Biochemist: The target is a VapC family toxin of a type II toxin-antitoxin system from Acidobacteriota: MEKIIVDSSVAVKWFVIETDSIKAKQVLLEYKQGLWEFLAPDLIYAEYGNIIWKKQVFQGFDANDANSAIKDFQNIQFTMTPARSVFKEAFQIAVKYKRTFYDSLYLALSVRENCRFVTAGERFYNSVRADFPNIILLSNWQ

The starting nanobody, numbered sequentially, is: QVQLVETGGGLVQPGGSLRLSCTASGFSMGPNLMTWYRQAPGKQRELVAVIGHSKESPNYTDSVRGRFTISRDNTKNMVYLQMNSLKPEDTAVYYCNVDFFASWGQGTQVTVSS

Here is the predicted structure of the unmutated complex.
Amino acid sequence: MEKIIVDSSVAVKWFVIETDSIKAKQVLLEYKQGLWEFLAPDLIYAEYGNIIWKKQVFQGFDANDANSAIKDFQNIQFTMTPARSVFKEAFQIAVKYKRTFYDSLYLALSVRENCRFVTAGERFYNSVRADFPNIILLSNWQ
Amino acid sequence: QVQLVETGGGLVQPGGSLRLSCTASGFSMGPNLMTWYRQAPGKQRELVAVIGHSKESPNYTDSVRGRFTISRDNTKNMVYLQMNSLKPEDTAVYYCNVDFFASWGQGTQVTVSS
Repeated sequence: MEKIIVDSSVAVKWFVIETDSIKAKQVLLEYKQGLWEFLAPDLIYAEYGNIIWKKQVFQGFDANDANSAIKDFQNIQFTMTPARSVFKEAFQIAVKYKRTFYDSLYLALSVRENCRFVTAGERFYNSVRADFPNIILLSNWQ
Repeated sequence: QVQLVETGGGLVQPGGSLRLSCTASGFSMGPNLMTWYRQAPGKQRELVAVIGHSKESPNYTDSVRGRFTISRDNTKNMVYLQMNSLKPEDTAVYYCNVDFFASWGQGTQVTVSS
């Protein structure tokens, strides 16, 4: 079982049909088959909840579908890392590449754990990919 | 307890059509995303199509887009895969499943050969 990091942009595509949901669900299938241990900063629950909340409140997402997406995400077993433990590294990444601290927490964790980080965030990916070969854009997932 | 039974596979010539059915028991299909998968000999299982619980458009892997159509009938607790313009590379065992983990069914064999 190998370690992999996914962020909320990937996790949302598991339970809300969006662009690249097939790729995201392939990662989930591999997890269910025992190939991956999912790692994430503890922030991922707050981010996921907020994304689903915005979809329901501002984008017309059905309330029953939102409740299902919340319930289904809780069934995923993450090995969670406190943000405090990668706090300094994430700040250095965010400043250097001019990206959010939140996205930088995931990358900082991938560097510490020396494992792949899969994201659907194209702008973040493009900003850091030259220096961080472990970041993978979801649309390129094989 | 949760059970998924796939039917409708068979041998068909290139360009032909098949309609697969998946019957779910032990849970209500209504609140769940339903997915068709396939596994060709010597290959890993791959996603083919996913359908949501409401008005969201279904999503398809690139190799089947425009040829396959996923649909569901929640009153019968069934999901379907209409496969048109079949090609030899579509040869596989086809499975359905839910977003939450469930045991795999036996699947249904689709063979496209002249």

Structural biologist: Every structure and binding outcome here is predicted from a modelled interface, not measured.

Biochemist: The first candidate is N59->Y in CDR2, where the asparagine rests against target I17 and I22. What happens?

Structural biologist: Predicted binding is much weaker, and no reliable pose emerges. The tyrosine ring may be too bulky for this spot.

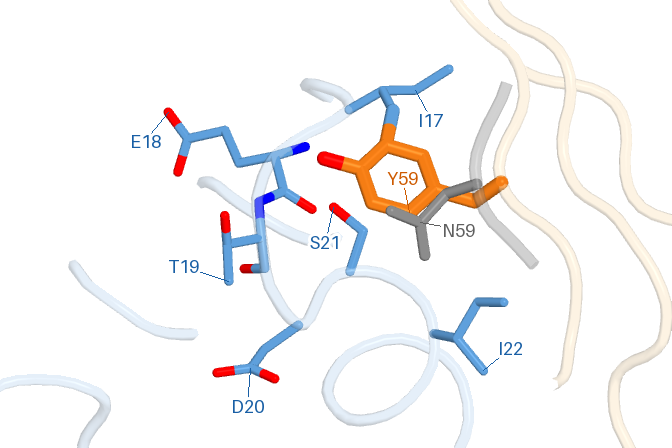
N59->Y beside target I17 and I22, with the old side chain gray, the new one orange and target residues blue. Each close-up shows one of several predicted models, with close polar atoms joined by dashes; the discussion ignores those that don't recur across predictions.

Biochemist: What about V50->W? This CDR2 valine touches target I17 and K25.

Structural biologist: The modelled interface deteriorates. Tryptophan also reaches target S21 and I22, but binder L47 loses target I22 and L29, and CDR3 contacts rearrange. The large ring probably disturbs its neighbours' fit.

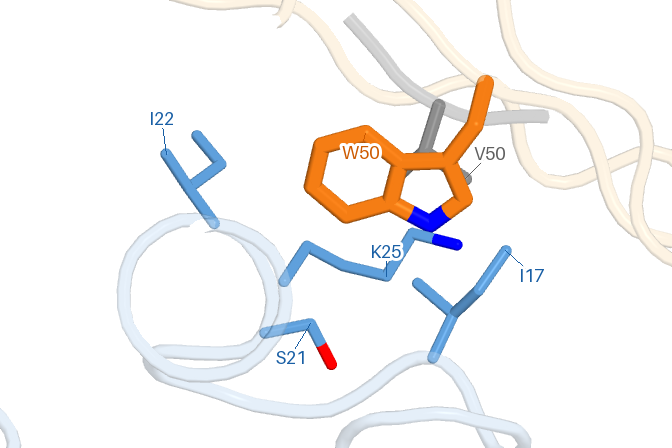
V50->W with target I17, S21, I22 and K25.

Biochemist: In CDR3, D99 forms a salt bridge with target K25, touches F15, makes a backbone hydrogen bond to K32 and sits near the like-charged D72. How does D99->R fare?

Structural biologist: Predicted binding is weaker. Arginine pairs with target D72 but gives up K25 and F15, apparently a poor exchange.

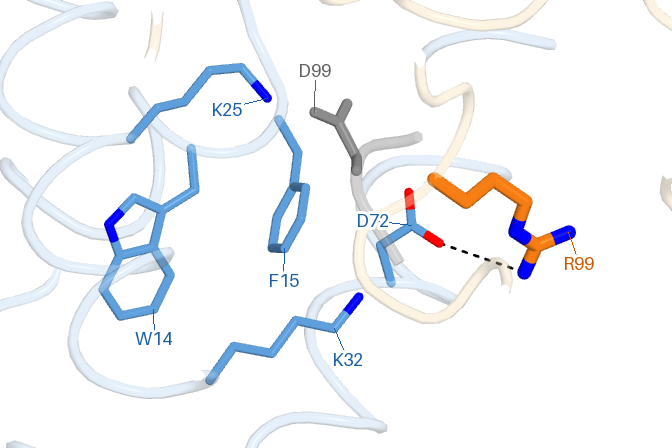
D99->R with target F15, K25, K32 and D72.

Biochemist: E56 in CDR2 lies near another acid, target D65. What does E56->R do?

Structural biologist: It weakens predicted binding. Arginine finds no lasting partner, so the reversed charge yields no salt bridge. Binder F100 gains contacts while L47 and F101 lose some, leaving the cause unclear.

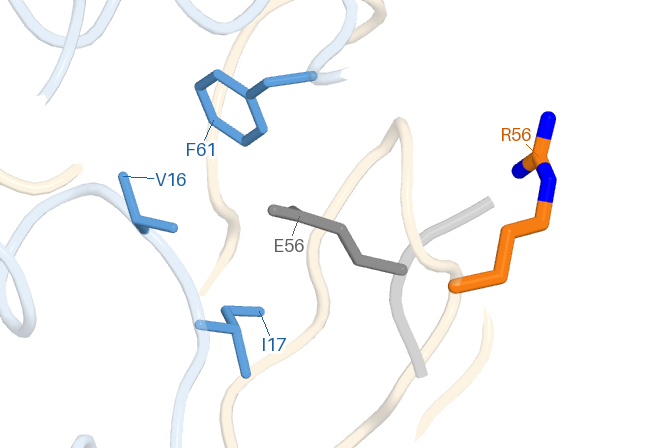
E56->R with target V16, I17 and F61.

Biochemist: And E56->S, which simply removes that charge near target D65?

Structural biologist: Predicted binding is about the same, so the starting design remains the baseline. Serine makes no stable contact, and binder S54 loses its hydrogen bond to target D65, perhaps offsetting any relief from repulsion.

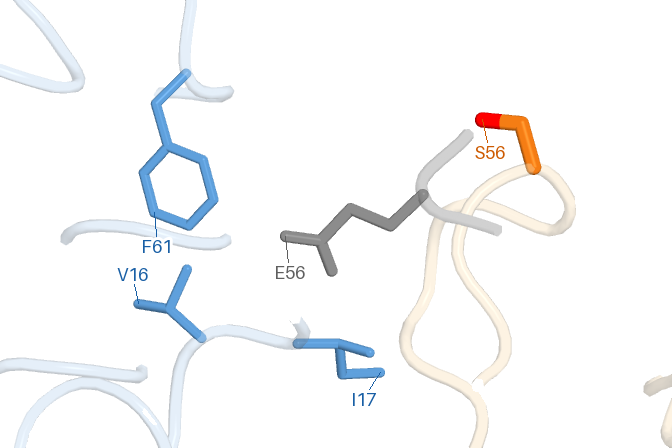
E56->S with target V16, I17 and F61.

Biochemist: L33 in CDR1 lies against target F15 and I17. What comes of L33->I?

Structural biologist: The modelled interface improves, and this becomes the baseline. Isoleucine touches the same two residues, and its earlier branching may fit them better. Binder E56 also leaves target D65 and hydrogen-bonds to the I17 backbone, although binder P31 and S54 lose their hydrogen bonds.

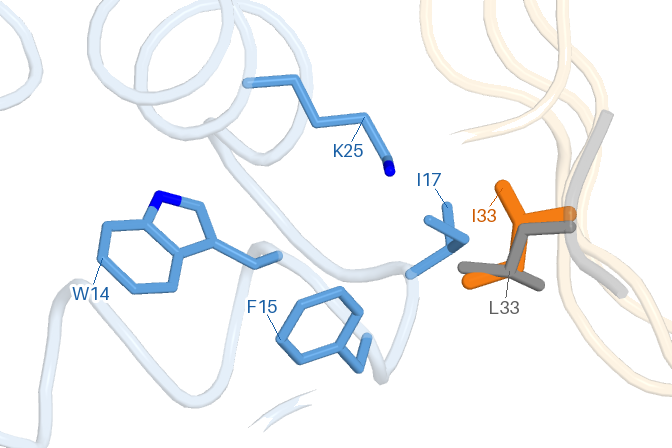
L33->I with target W14, F15, I17 and K25.

Biochemist: P58 in CDR2 has no consistent target contact. How about P58->T?

Structural biologist: Predicted binding is stronger, so the change joins I33 in the baseline. Threonine only grazes target I17. Binder H53, N59 and F100 gain contacts with target S68, S21 and N75, respectively, while binder E56 lets go of I17. Removing the rigid proline may let the loop settle differently.

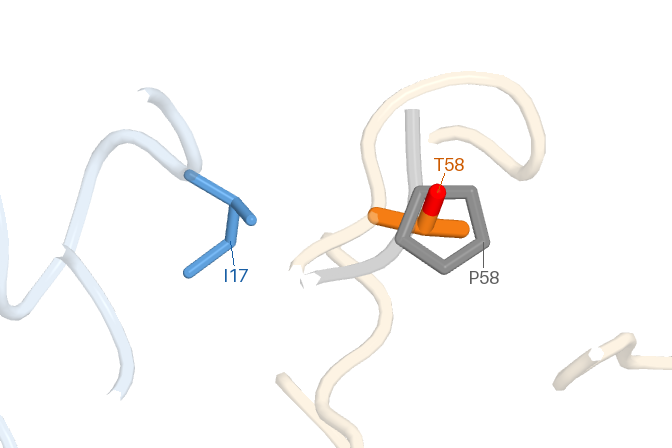
P58->T with target I17.

Biochemist: What if I33->V shortens the binder side chain facing target F15 and I17?

Structural biologist: The modelled interface holds level, and I33 stays. Valine keeps both contacts, and binder P31 regains its backbone hydrogen bond to target S68. Valine and isoleucine both branch at the beta carbon, suggesting that shape matters more than length here.

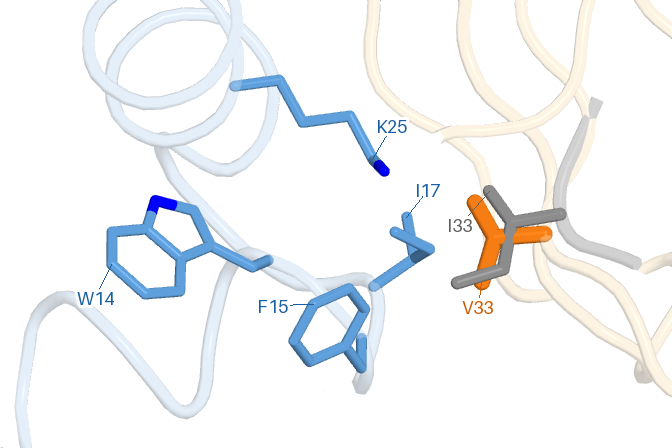
I33->V with target W14, F15, I17 and K25.

Biochemist: H53 in CDR2 leans on target D65 and S68. What follows from H53->D?

Structural biologist: Predicted binding is far weaker, with no trustworthy pose to inspect. Repulsion from target D65 and D72 is a plausible cause.

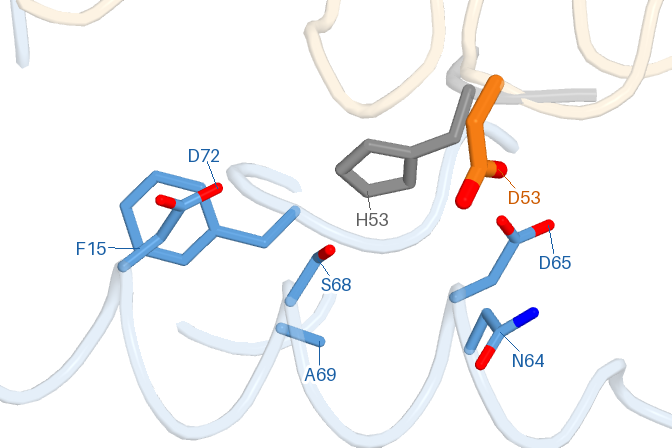
H53->D laid onto the earlier design's pose, with target D65, S68 and D72.

Biochemist: And H53->R, replacing the same histidine against target D65 and S68?

Structural biologist: This candidate has stronger predicted binding and becomes the baseline. Arginine keeps both contacts, forms a salt bridge with target D72 and hydrogen-bonds to the F15 backbone. Its length and positive charge seem well matched to this acidic patch. Binder S54 also recovers its bond to target D65, and binder S57 meets target I17.

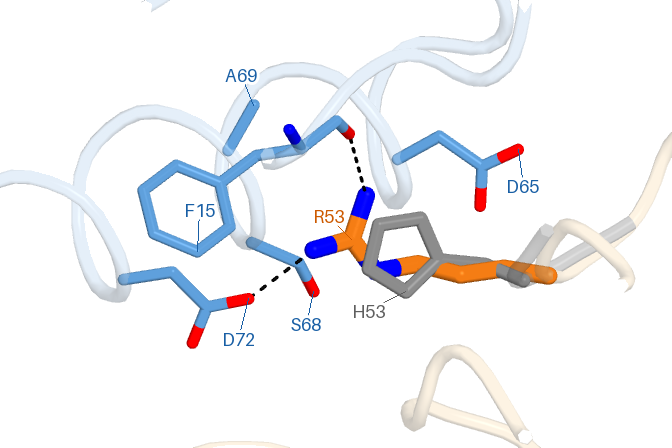
H53->R with target F15, D65, S68 and D72.

Biochemist: Binder V50 now sits against target I17, I22 and K25. What does V50->H give?

Structural biologist: The modelled interface deteriorates sharply. Histidine hydrogen-bonds to target S21 but loses K25, and binder N59 loses its bonds to the target backbone at S21 and I22. As with tryptophan, a ring here seems to disrupt neighbouring contacts.

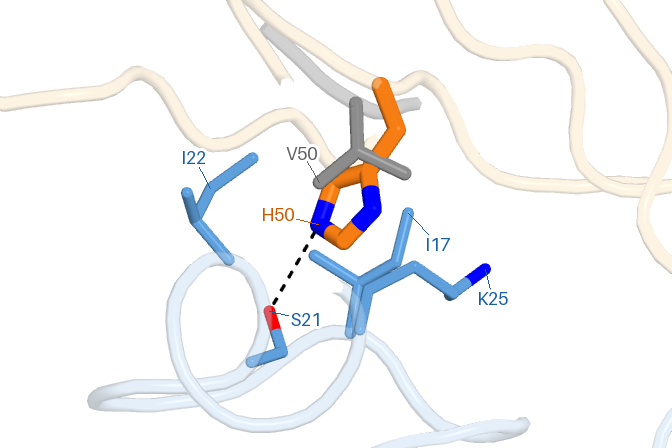
V50->H with target I17, S21, I22 and K25.

Biochemist: How does D99->A turn out, given the aspartate's salt bridge to target K25?

Structural biologist: Predicted binding is much weaker. Alanine merely brushes target K25 and K32, and the likely problem is that no polar interaction replaces the bridge.

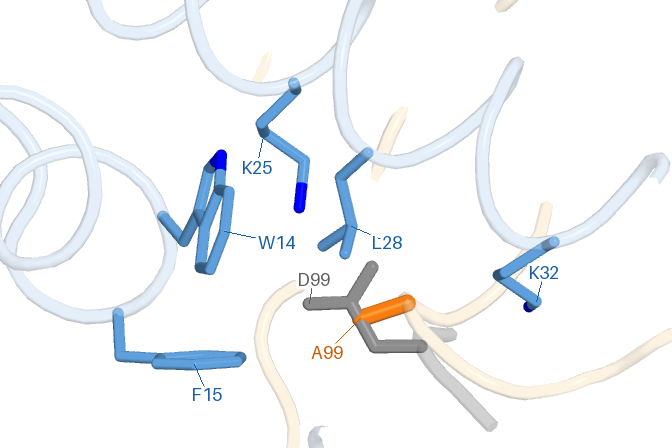
D99->A with target F15, K25 and K32.

Biochemist: I51 in CDR2 makes only glancing contact with target I17. What about I51->V?

Structural biologist: Predicted binding is essentially unchanged, and the baseline keeps isoleucine. Valine skims the same residue, so the missing methyl group probably matters little to the interface.

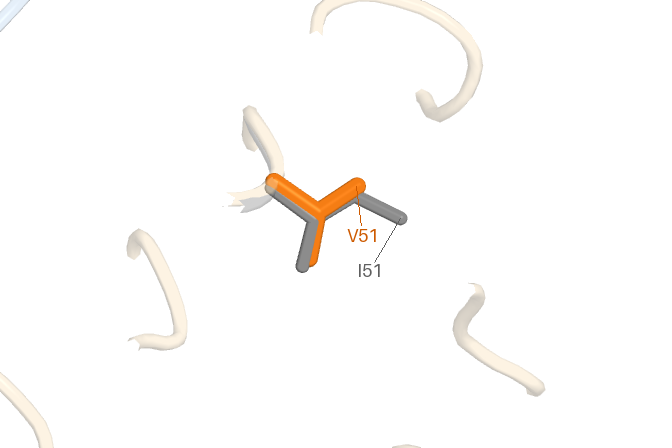
I51->V, with no target residue close enough to be drawn.

Biochemist: And P31->S in CDR1, where proline just reaches target S68?

Structural biologist: The modelled interface is comparable, and proline stays. Serine has no persistent contact, which suggests a peripheral position.

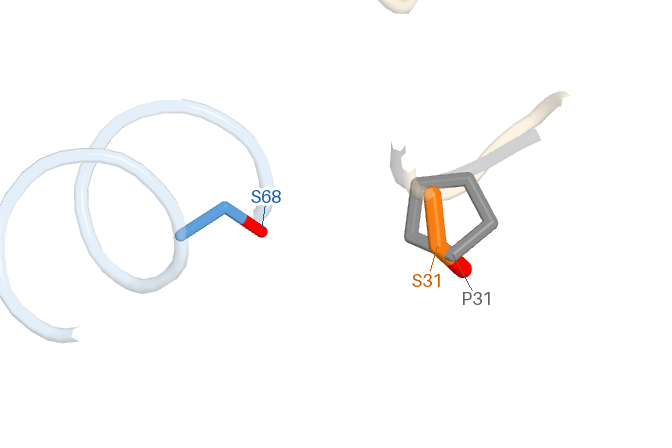
P31->S with target S68.

Biochemist: F100 in CDR3 nestles among target F15, K32, D72, N75 and I76. What is the effect of F100->L?

Structural biologist: Predicted binding weakens. Leucine keeps target K32 and I76, adding L28 and a backbone hydrogen bond to K32, but loses F15, D72 and N75. The broad aromatic ring probably spans this surface better.

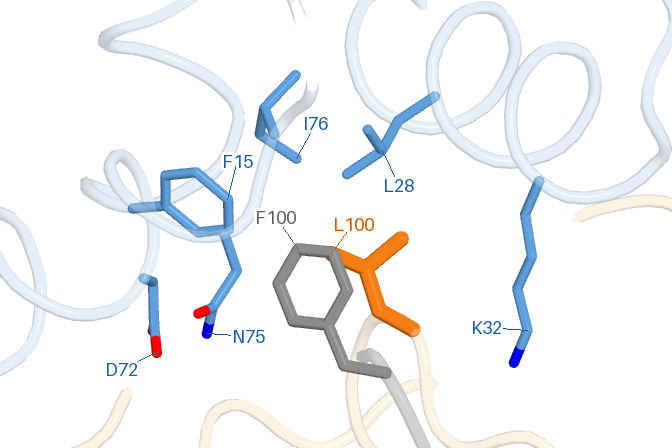
F100->L with target F15, L28, K32, D72, N75 and I76.

Biochemist: Binder R53 engages target D65, S68, D72 and the F15 backbone. What happens with R53->S?

Structural biologist: There is a large deterioration in the modelled interface. Serine offers just a hydrogen bond to target D65, while binder S54 loses its own and binder F100 loses target N75 and I76. Serine presumably lacks the reach and charge to tie this region together.

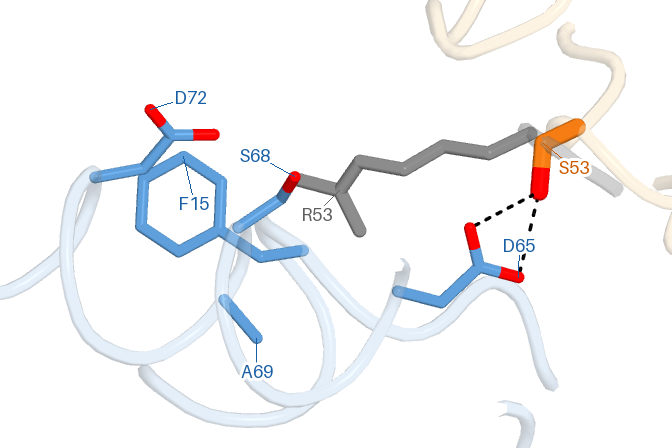
R53->S with target F15, D65, S68 and D72.

Biochemist: What about D99->N, which turns the acid paired with target K25 into an amide?

Structural biologist: Predicted binding stays about level, so D99 is retained. Asparagine hydrogen-bonds to target D72 instead. Binder F101 gains target L29 and K32, while binder F100 loses target F15, D72 and N75. Taken with alanine and arginine, this suggests that a compact polar side chain matters more than the salt bridge itself.

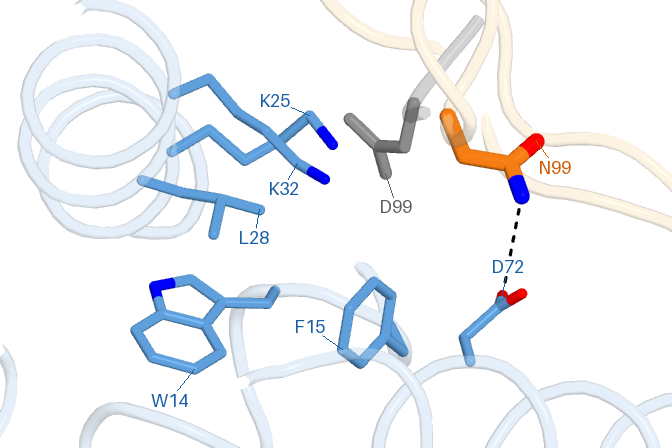
D99->N with target F15, K25, K32 and D72.

Biochemist: Which design is best overall?

Structural biologist: The one carrying L33->I, P58->T and H53->R, with a confidently modelled interface and much stronger predicted binding than the start: QVQLVETGGGLVQPGGSLRLSCTASGFSMGPNIMTWYRQAPGKQRELVAVIGRSKESTNYTDSVRGRFTISRDNTKNMVYLQMNSLKPEDTAVYYCNVDFFASWGQGTQVTVSS

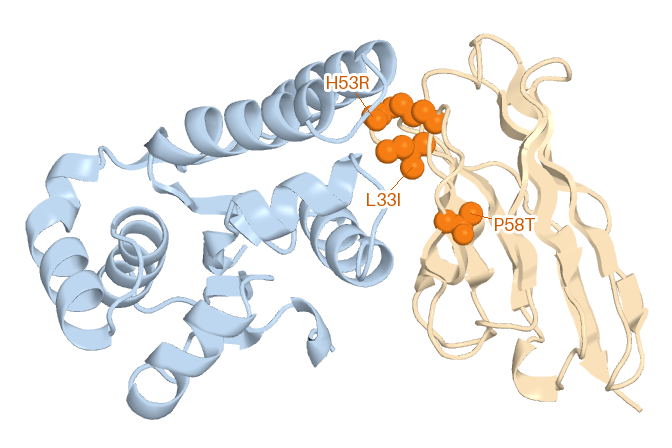
The whole final complex, with the target pale blue, the binder pale orange and side chains that differ from the start as orange spheres.

Biochemist: So what does this target want from a binder?

Structural biologist: The predictions favor a long, positive arginine at binder position 53, reaching the target's acidic D65 and D72 patch. Around target I17, they favor compact, beta-branched hydrophobic residues: isoleucine or valine at 33 and valine at 50. In CDR3, they prefer aspartate or asparagine at 99 and phenylalanine over leucine at 100.

Threonine is favored over proline at 58, perhaps for loop shape, next to binder N59, which bonds to the target backbone at S21 and I22. Framework Y37 and L47 rest on the target helix bearing L29, though no candidate tests them. Binder positions 31 and 51 tolerate the changes tried.

The predictions argue against rings at 50, tyrosine at 59, aspartate or serine at 53, alanine at 99, and arginine at 56 or 99. A nearby target acid is not enough to justify a positive charge, because the side chain apparently must also reach its partner without sacrificing useful contacts.